# Reading a minibinder interface, replacement by replacement

The starting design is an 87-residue minibinder aimed at a LytR/AlgR family response regulator transcription factor from Emticicia. Every structure here, and every gain, loss or tie, is computed rather than measured.

Target sequence: MKTIENIHVGSRTYVPPETIVMIQSDANYSLIYLVNGQKFIVSTCLKILEKRFAVINSFARVHKSFLVNLDYFKSYQEGHFLLENDLICIVSRRKFKRLREDNRVNLLND

Starting binder: LTERDLETLMRRIFRLSRIVMRLYREDQRRGENNLIPVAFPVSGPEGGAEEEPPGGPVVHIQARTPEEFMRKAMEAYRRARRALAAQ

Structure prediction before any mutation:
């Protein structure tokens, strides 16, 4: 049984987690970036969303402002992840090292 | 629906409009003008850190510009104010 249910992201909005590339915090609101290039805003903060997405192994809180779907990770350069759709988020070298040690990211450094 | 709810809704709308402005500016730098969906509750505590109340009304707005967002959000605010006055 491998069905992944939609996750409530706030304001009665449910999103399939596999469609999310990353979620960014802004002024305690959350910006959701989808793989299809769409982005939208919900009134639920990233702290709460981190808890809701905790059951999905591909999601990681990589920075105070970024919750990332690691299935869309492409590369790491100079303190940043490059993700699908040319999205970029901040990830410290220490955090990246830990993700790598836990086998949660691909070690492709072009 | 209370007067405090409407005060909170107005603050929510202004905070959201700043975020819409940022996304709009990012799109313009890339030569894009994407539709920006925004969803927020009408009543309940100020958003961001709070759980929304179950079953309460929710506003869904799709806008390409901050001006379009603000116009639609203010219409939702005026509808909520009329609803409060009718109670």
């Amino acid at each position: 049984m491998k069905t992944i249910e939609n996750i409530h992201v706030g304001s009665r909005t449910y999103v399939p987690p596999e469609t999310i590339v990353m979620i960014q915090s802004d002024a305690n609101y959350s910006l959701i970036y989808l793989v299809n290039g769409q982005k939208f805003i919900v009134s639920t903060c990233l702290k709460i969303l981190e808890k809701r997405f905790a059951v999905i192994n591909s999601f990681a809180r990589v920075h105070k402002s970024f919750l990332v779907n690691l299935d869309y990770f492409k590369s790491y350069q100079e303190g940043h992840f490059l993700l699908e759709n040319d999205l970029i988020c901040i990830v410290s070298r220490r955090k990246f090292k830990r993700l790598r040690e836990d086998n949660r990211v691909n070690l492709l450094n072009d | 629906l209370t007067e405090r709810d409407l005060e909170t809704l107005m603050r929510r709308i202004f905070r959201l409009s700043r975020i819409v402005m940022r996304l709009y500016r990012e799109d313009q730098r890339r030569g894009e003008n994407n539709l920006i969906p925004v969803a927020f509750p009408v009543s309940g505590p100020e958003g961001g850190a709070e759980e929304e109340p179950p079953g309460g009304p929710v506003v869904h707005i799709q806008a390409r510009t901050p001006e379009e967002f603000m116009r639609k959000a203010m219409e939702a605010y005026r509808r909520a104010r009329r609803a409060l006055a009718a109670q």

The binder's first helix lies across target Y29, L31 and I41, with salt bridges from binder R22 to target D26 and from binder D27 to target K39. Its first strand pairs with the target's backbone at I41. A long loop and a second strand meet target S11 and R12.

Each mutant is compared with the working design, the best one up to that point.

## The helices

Problem: L23W replaces a leucine in the binder's first helix that rests against target L31 and I41. Is the mutant predicted to bind more strongly or more weakly than the starting design?

Solution: More weakly, so leucine stays. The tryptophan mutant cannot be placed on the target with confidence. Its large, rigid ring may be too much for this hydrophobic patch, though there is no reliable structure to check.

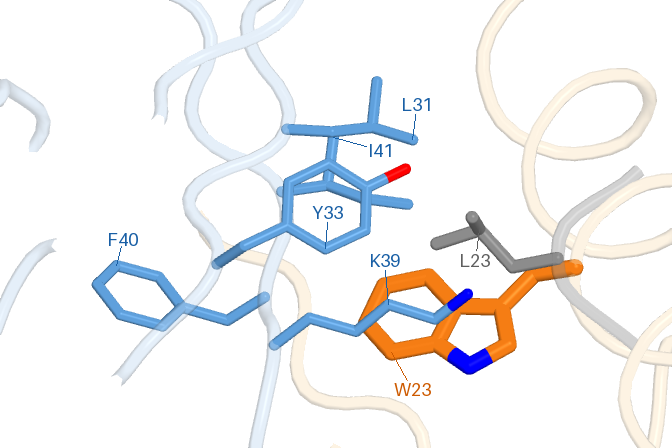
L23W near target L31, Y33, K39, F40 and I41, with the old side chain gray, the new one orange and target residues blue. The close-ups each come from a single predicted structure, whose polar contacts are dashed; the description keeps to bonds found in a majority of the models.

Problem: Binder R79, in the second helix, has no lasting contact with the target. True or false: R79E weakens predicted binding.

Solution: False. Predicted binding strengthens, and R79E enters the working design. The glutamate makes no regular contact either. Elsewhere, binder A39 trades its backbone hydrogen bond to target S11 for one to S43, and binder H60 bonds to the S11 backbone. The charge reversal presumably acts indirectly, but the contacts do not show how.

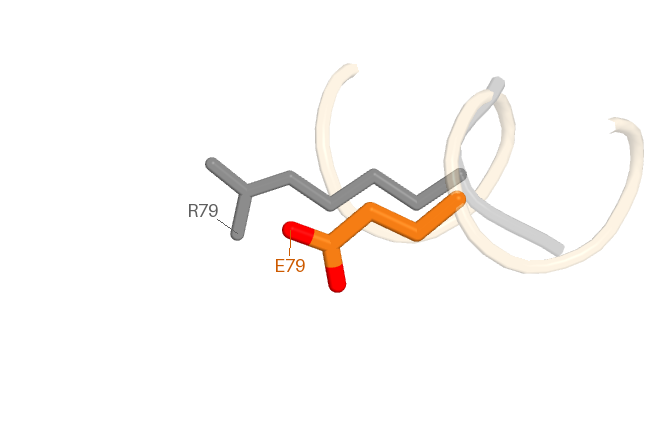
R79E, with no target residue close enough to draw.

Problem: D27Q removes the charge from a first-helix aspartate that forms a salt bridge with target K39. Would dropping it from the panel mean missing a better predicted binder?

Solution: No, predicted binding declines, and aspartate stays. Glutamine only grazes K39. The likely cost is the lost charge pairing, which a neutral amide cannot supply.

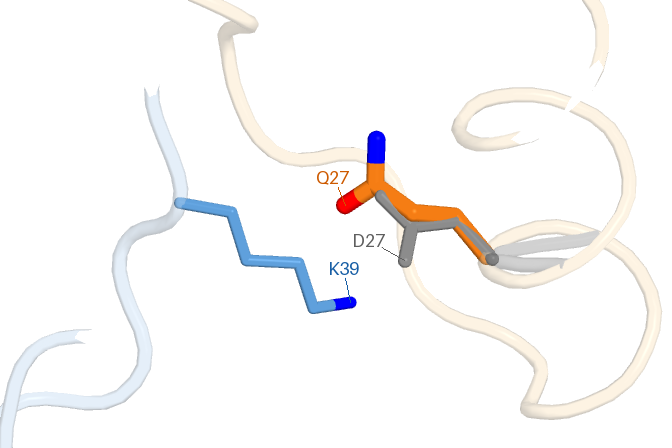
D27Q beside target K39.

## The strands

Problem: V58L enlarges a valine in the binder's second strand that sits against target S11 and R12. Before it goes on the order sheet, does it hurt predicted binding?

Solution: Yes, modelled binding suffers, so it is set aside. Leucine touches the same residues, but binder A39 switches back from target S43 to S11, and binder H60 loses its bond to the S11 backbone. Extra hydrocarbon beside this polar loop may disturb nearby hydrogen bonds while offering none of its own.

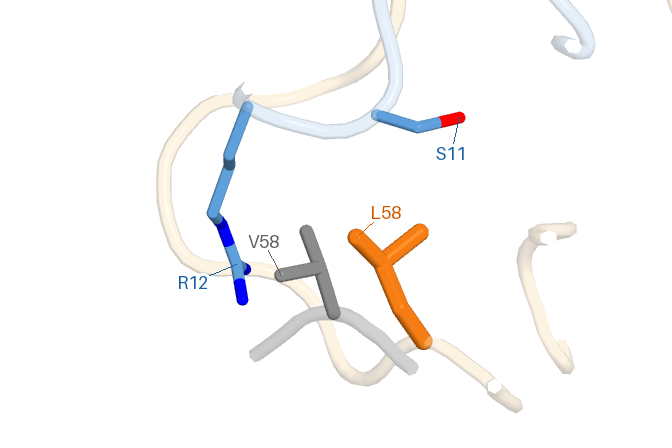
V58L beside target S11 and R12.

Problem: In the binder's first strand, V38 leans on target I41, while F40 brushes target S11 and S43. Would swapping the working design for V38R+F40W improve predicted binding?

Solution: No, it is a predicted setback, and neither is kept. Binder R38 hydrogen-bonds to target T13 and lies against target F40, while binder W40 just reaches I41. The pose shifts. Binder L16, L23 and N34 gain contacts, but binder R12 leaves target Y29, and binder P37 loses both target F40 and its backbone bond to I41. Disrupted strand pairing is a plausible cause, though neither replacement can be blamed alone.

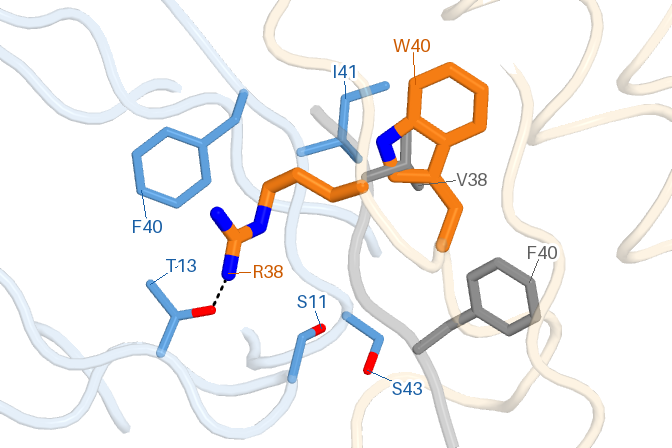
V38R+F40W with target S11, T13, F40, I41 and S43.

## The helix at target Y29

Problem: R15H replaces a first-helix arginine that lies against target Y29. Is the mutant a stronger or weaker predicted binder than the working design?

Solution: Much stronger in the prediction, and R15H is carried forward. Histidine keeps the Y29 contact and adds a hydrogen bond to target D26. Binder L23 also reaches target K39, while the backbones of binder G47 and A49 bond to target C45 and R52. A compact polar ring probably suits a spot bordered by a tyrosine and a carboxylate better than a long, flexible arginine does.

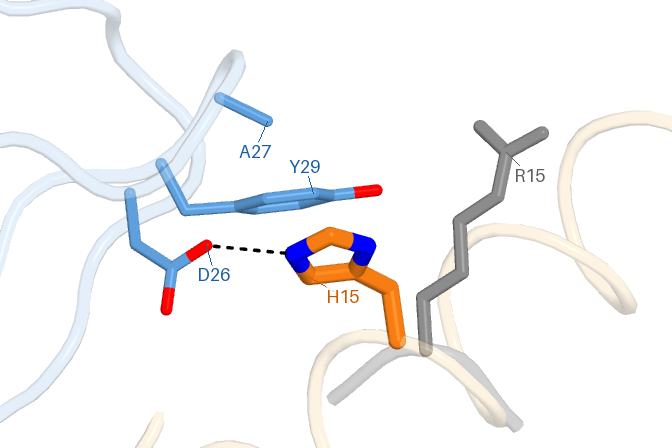
R15H with target D26, A27 and Y29.

## The strands and the long loop

Problem: Binder Q62, in the second strand, makes no persistent contact with the target. True or false: Q62E weakens predicted binding.

Solution: True, and by a large margin, so glutamine stays. Glutamate does not engage the target either, and the backbone bond between binder G47 and target C45 disappears. The new charge might unsettle the binder's own structure, but the contacts leave so large a drop unexplained.

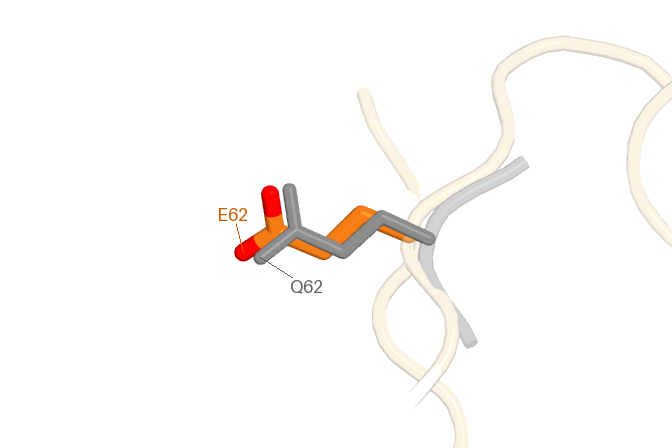
Q62E, with no target residue within drawing distance.

Problem: A39F puts a ring on a first-strand alanine whose backbone bonds to target I41 and S43. If we skip it, do we miss a better predicted binder?

Solution: No, predicted binding falls steeply, and alanine stays. Phenylalanine keeps those backbone bonds and adds contact with target F40 and V42, but binder H60 loses its bond to the target S11 backbone. The ring may crowd the junction between the proteins. More contact does not guarantee a better fit.

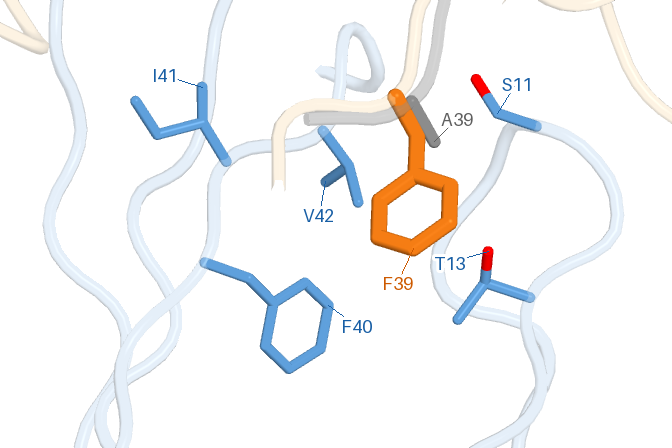
A39F among target S11, T13, F40, I41 and V42.

Problem: In the working design, binder loop residue E50 touches target I48 and forms a salt bridge with target K51. Should we expect E50D to hurt binding?

Solution: Yes, predicted binding weakens, so glutamate remains. Aspartate loses both interactions and only skims target R52. It has the same charge but is one carbon shorter, which probably leaves K51 out of reach.

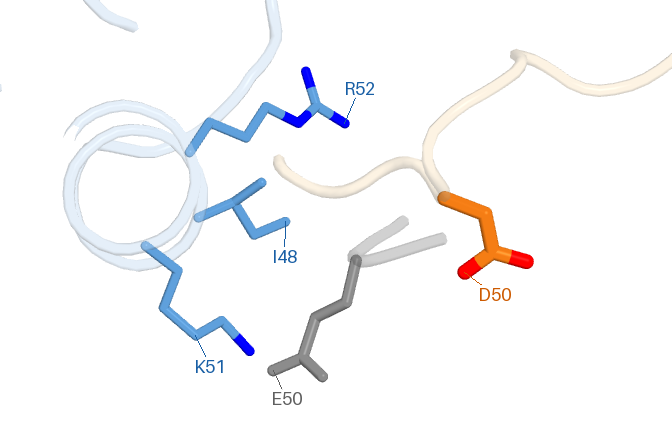
E50D near target I48, K51 and R52.

Problem: Binder P37 rests on target F40 and pairs with the I41 backbone, while binder V58 sits against target S11 and R12. Would moving to P37R+V58Q improve predicted binding?

Solution: Yes, it is a predicted improvement, and both join the working design. Binder R37 keeps proline's contacts and adds a backbone bond to target K39. Binder Q58 touches and hydrogen-bonds to target S11. Binder L23 gains target Y33 and binder N34 engages target G37, while the bonds from binder H15, A39 and G47 to target D26, S43 and C45, respectively, are lost.

Both replacements make chemical sense. Arginine has the backbone NH that proline lacks, and glutamine offers the polar group that leucine did not. Because they arrive together, the credit cannot be divided.

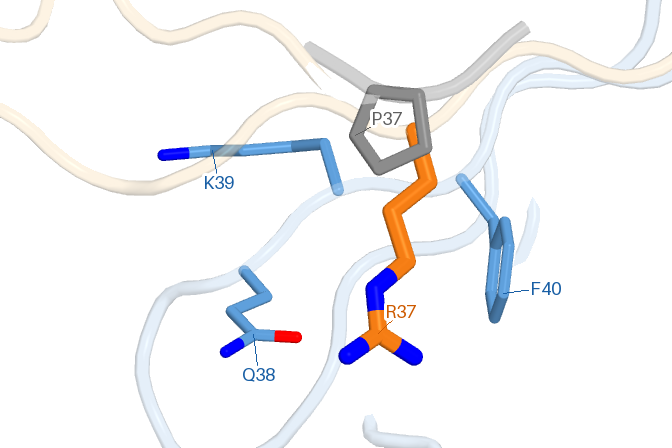
P37R alongside target Q38, K39 and F40.

## Along the helix, loop and strand edge

Problem: Binder L23 now contacts target L31, Y33, K39 and I41. Does L23I make a stronger or weaker predicted binder?

Solution: Neither, it is about on par, and leucine stays. Isoleucine keeps all but Y33, and binder I36 slips off target I41. Taken with L23W, this suggests that the patch accepts a different shape as long as the size stays similar.

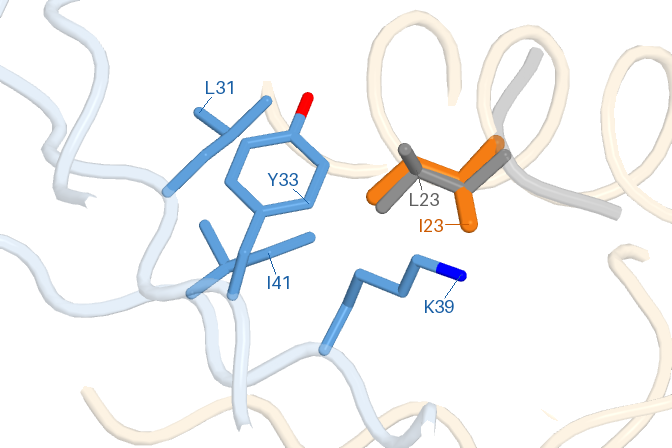
L23I with target L31, Y33, K39 and I41.

Problem: In the binder's loop, G48 makes a backbone bond to target S43, while E52 touches target G10 and hydrogen-bonds to T44 and the S11 backbone. True or false: G48Q+E52K weakens predicted binding.

Solution: False. Predicted binding barely shifts, and the pair is not adopted. Binder Q48 only brushes S43, and binder K52 has no consistent partner. These loop contacts may contribute little overall, although opposing effects could be hidden within the pair.

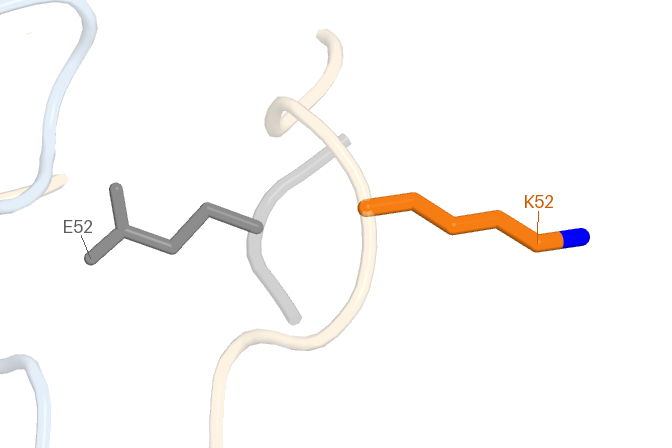
E52K, with the old binder laid onto the new pose and no target residue close enough to draw.

Problem: Binder R37 pairs with the backbone of target K39 and I41 and lies against target F40. Would leaving out R37K cost us a better predicted binder?

Solution: No, it is predicted to bind about the same, so arginine stays. Lysine reproduces each contact. The position seems to work through its backbone and the hydrocarbon stem of its side chain, which both residues provide.

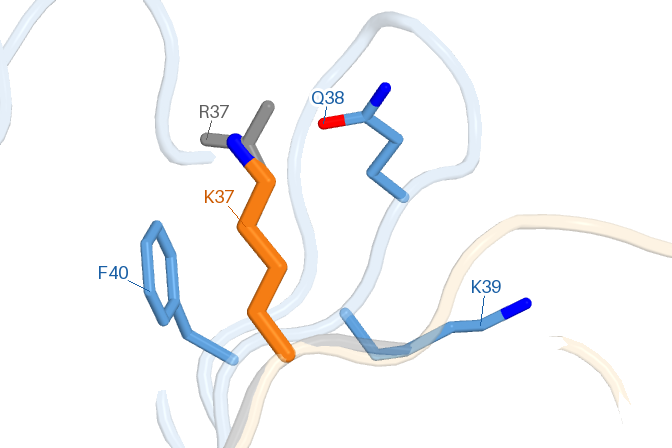
R37K alongside target Q38, K39 and F40.

Problem: G55Q adds a side chain to a binder loop glycine that just brushes target R12. Before we order it, does it hurt predicted binding?

Solution: No, it is essentially neutral in the model, and glycine is retained. Glutamine finds no regular partner, and binder I19 loses touch with target D26. The new side chain likely points into solvent.

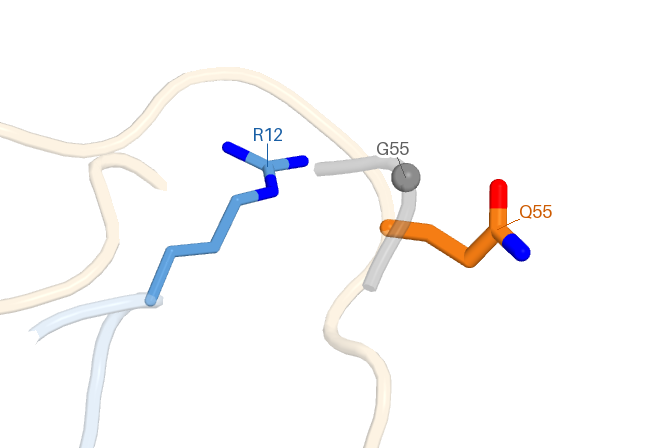
G55Q near target R12.

Problem: The backbone of binder F40 bonds to target S11, and that of binder G48 to target S43. Would switching to F40L+G48A improve predicted binding?

Solution: No, it is a lateral move in the prediction, and the working design stands. Binder L40 keeps the S11 bond, which needs no ring. Binder A48 gives up S43 and settles against target N28 and C45. In the helix, binder I19 loses target D26 and I41, and binder L23 loses target L31. Gains and losses may roughly cancel.

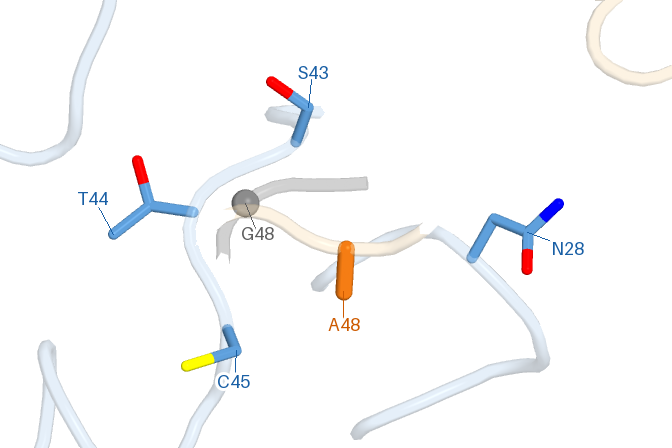
G48A with target N28, S43, T44 and C45.

Problem: R12A trims a first-helix arginine of the binder that rests on target Y29. Is predicted binding stronger or weaker?

Solution: Neither, it is about level, and arginine stays. Alanine hardly reaches Y29. Binder H15 and L16 also cover that ring, which may make the arginine dispensable.

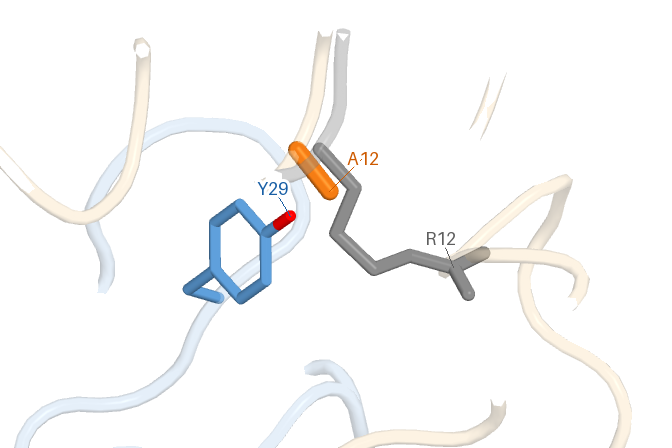
R12A beside target Y29.

## The whole interface

The best design overall carries R15H+P37R+V58Q+R79E. Its predicted binding is far better than that of the start, and its interface is modelled with confidence.

Final binder: LTERDLETLMRRIFHLSRIVMRLYREDQRRGENNLIRVAFPVSGPEGGAEEEPPGGPQVHIQARTPEEFMRKAMEAYREARRALAAQ

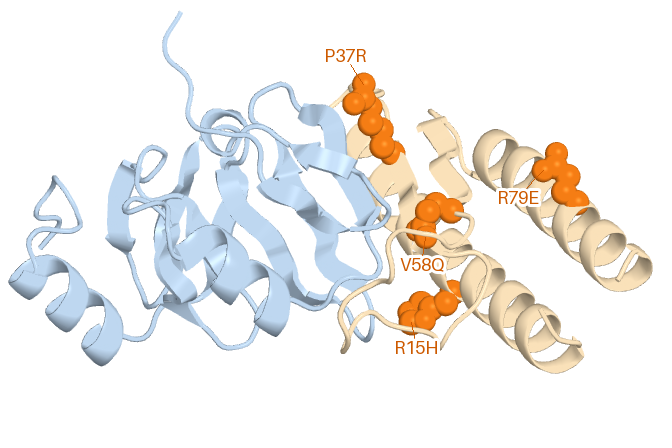
The final complex, with the target pale blue, the binder pale orange and the side chains that differ from the start as orange spheres.

The predictions favor a helix that covers target Y29, L31 and I41 using binder L16, I19 and L23, with a medium-sized aliphatic residue at 23 and not tryptophan. Histidine is preferred to arginine at binder 15, although its bond to target D26 does not survive in the final model. Binder 27 does better with an acid facing target K39. Binder R22 pairs with target D26 but was never varied.

Along the target's K39 to I41 strand, they favor backbone pairing, with arginine or lysine at binder 37 and a small residue at 39. The bulky V38R+F40W combination is best avoided. Beside target S11, polar glutamine at binder 58 is favored in company with R37, while leucine fares poorly.

In the binder's loop, glutamate was preferred to aspartate at 50 when it reached target K51, while 48, 52 and 55 tolerate the changes tried. Even away from direct contact, the predictions care about charge, favoring glutamate at binder 79 and strongly disfavoring it at 62.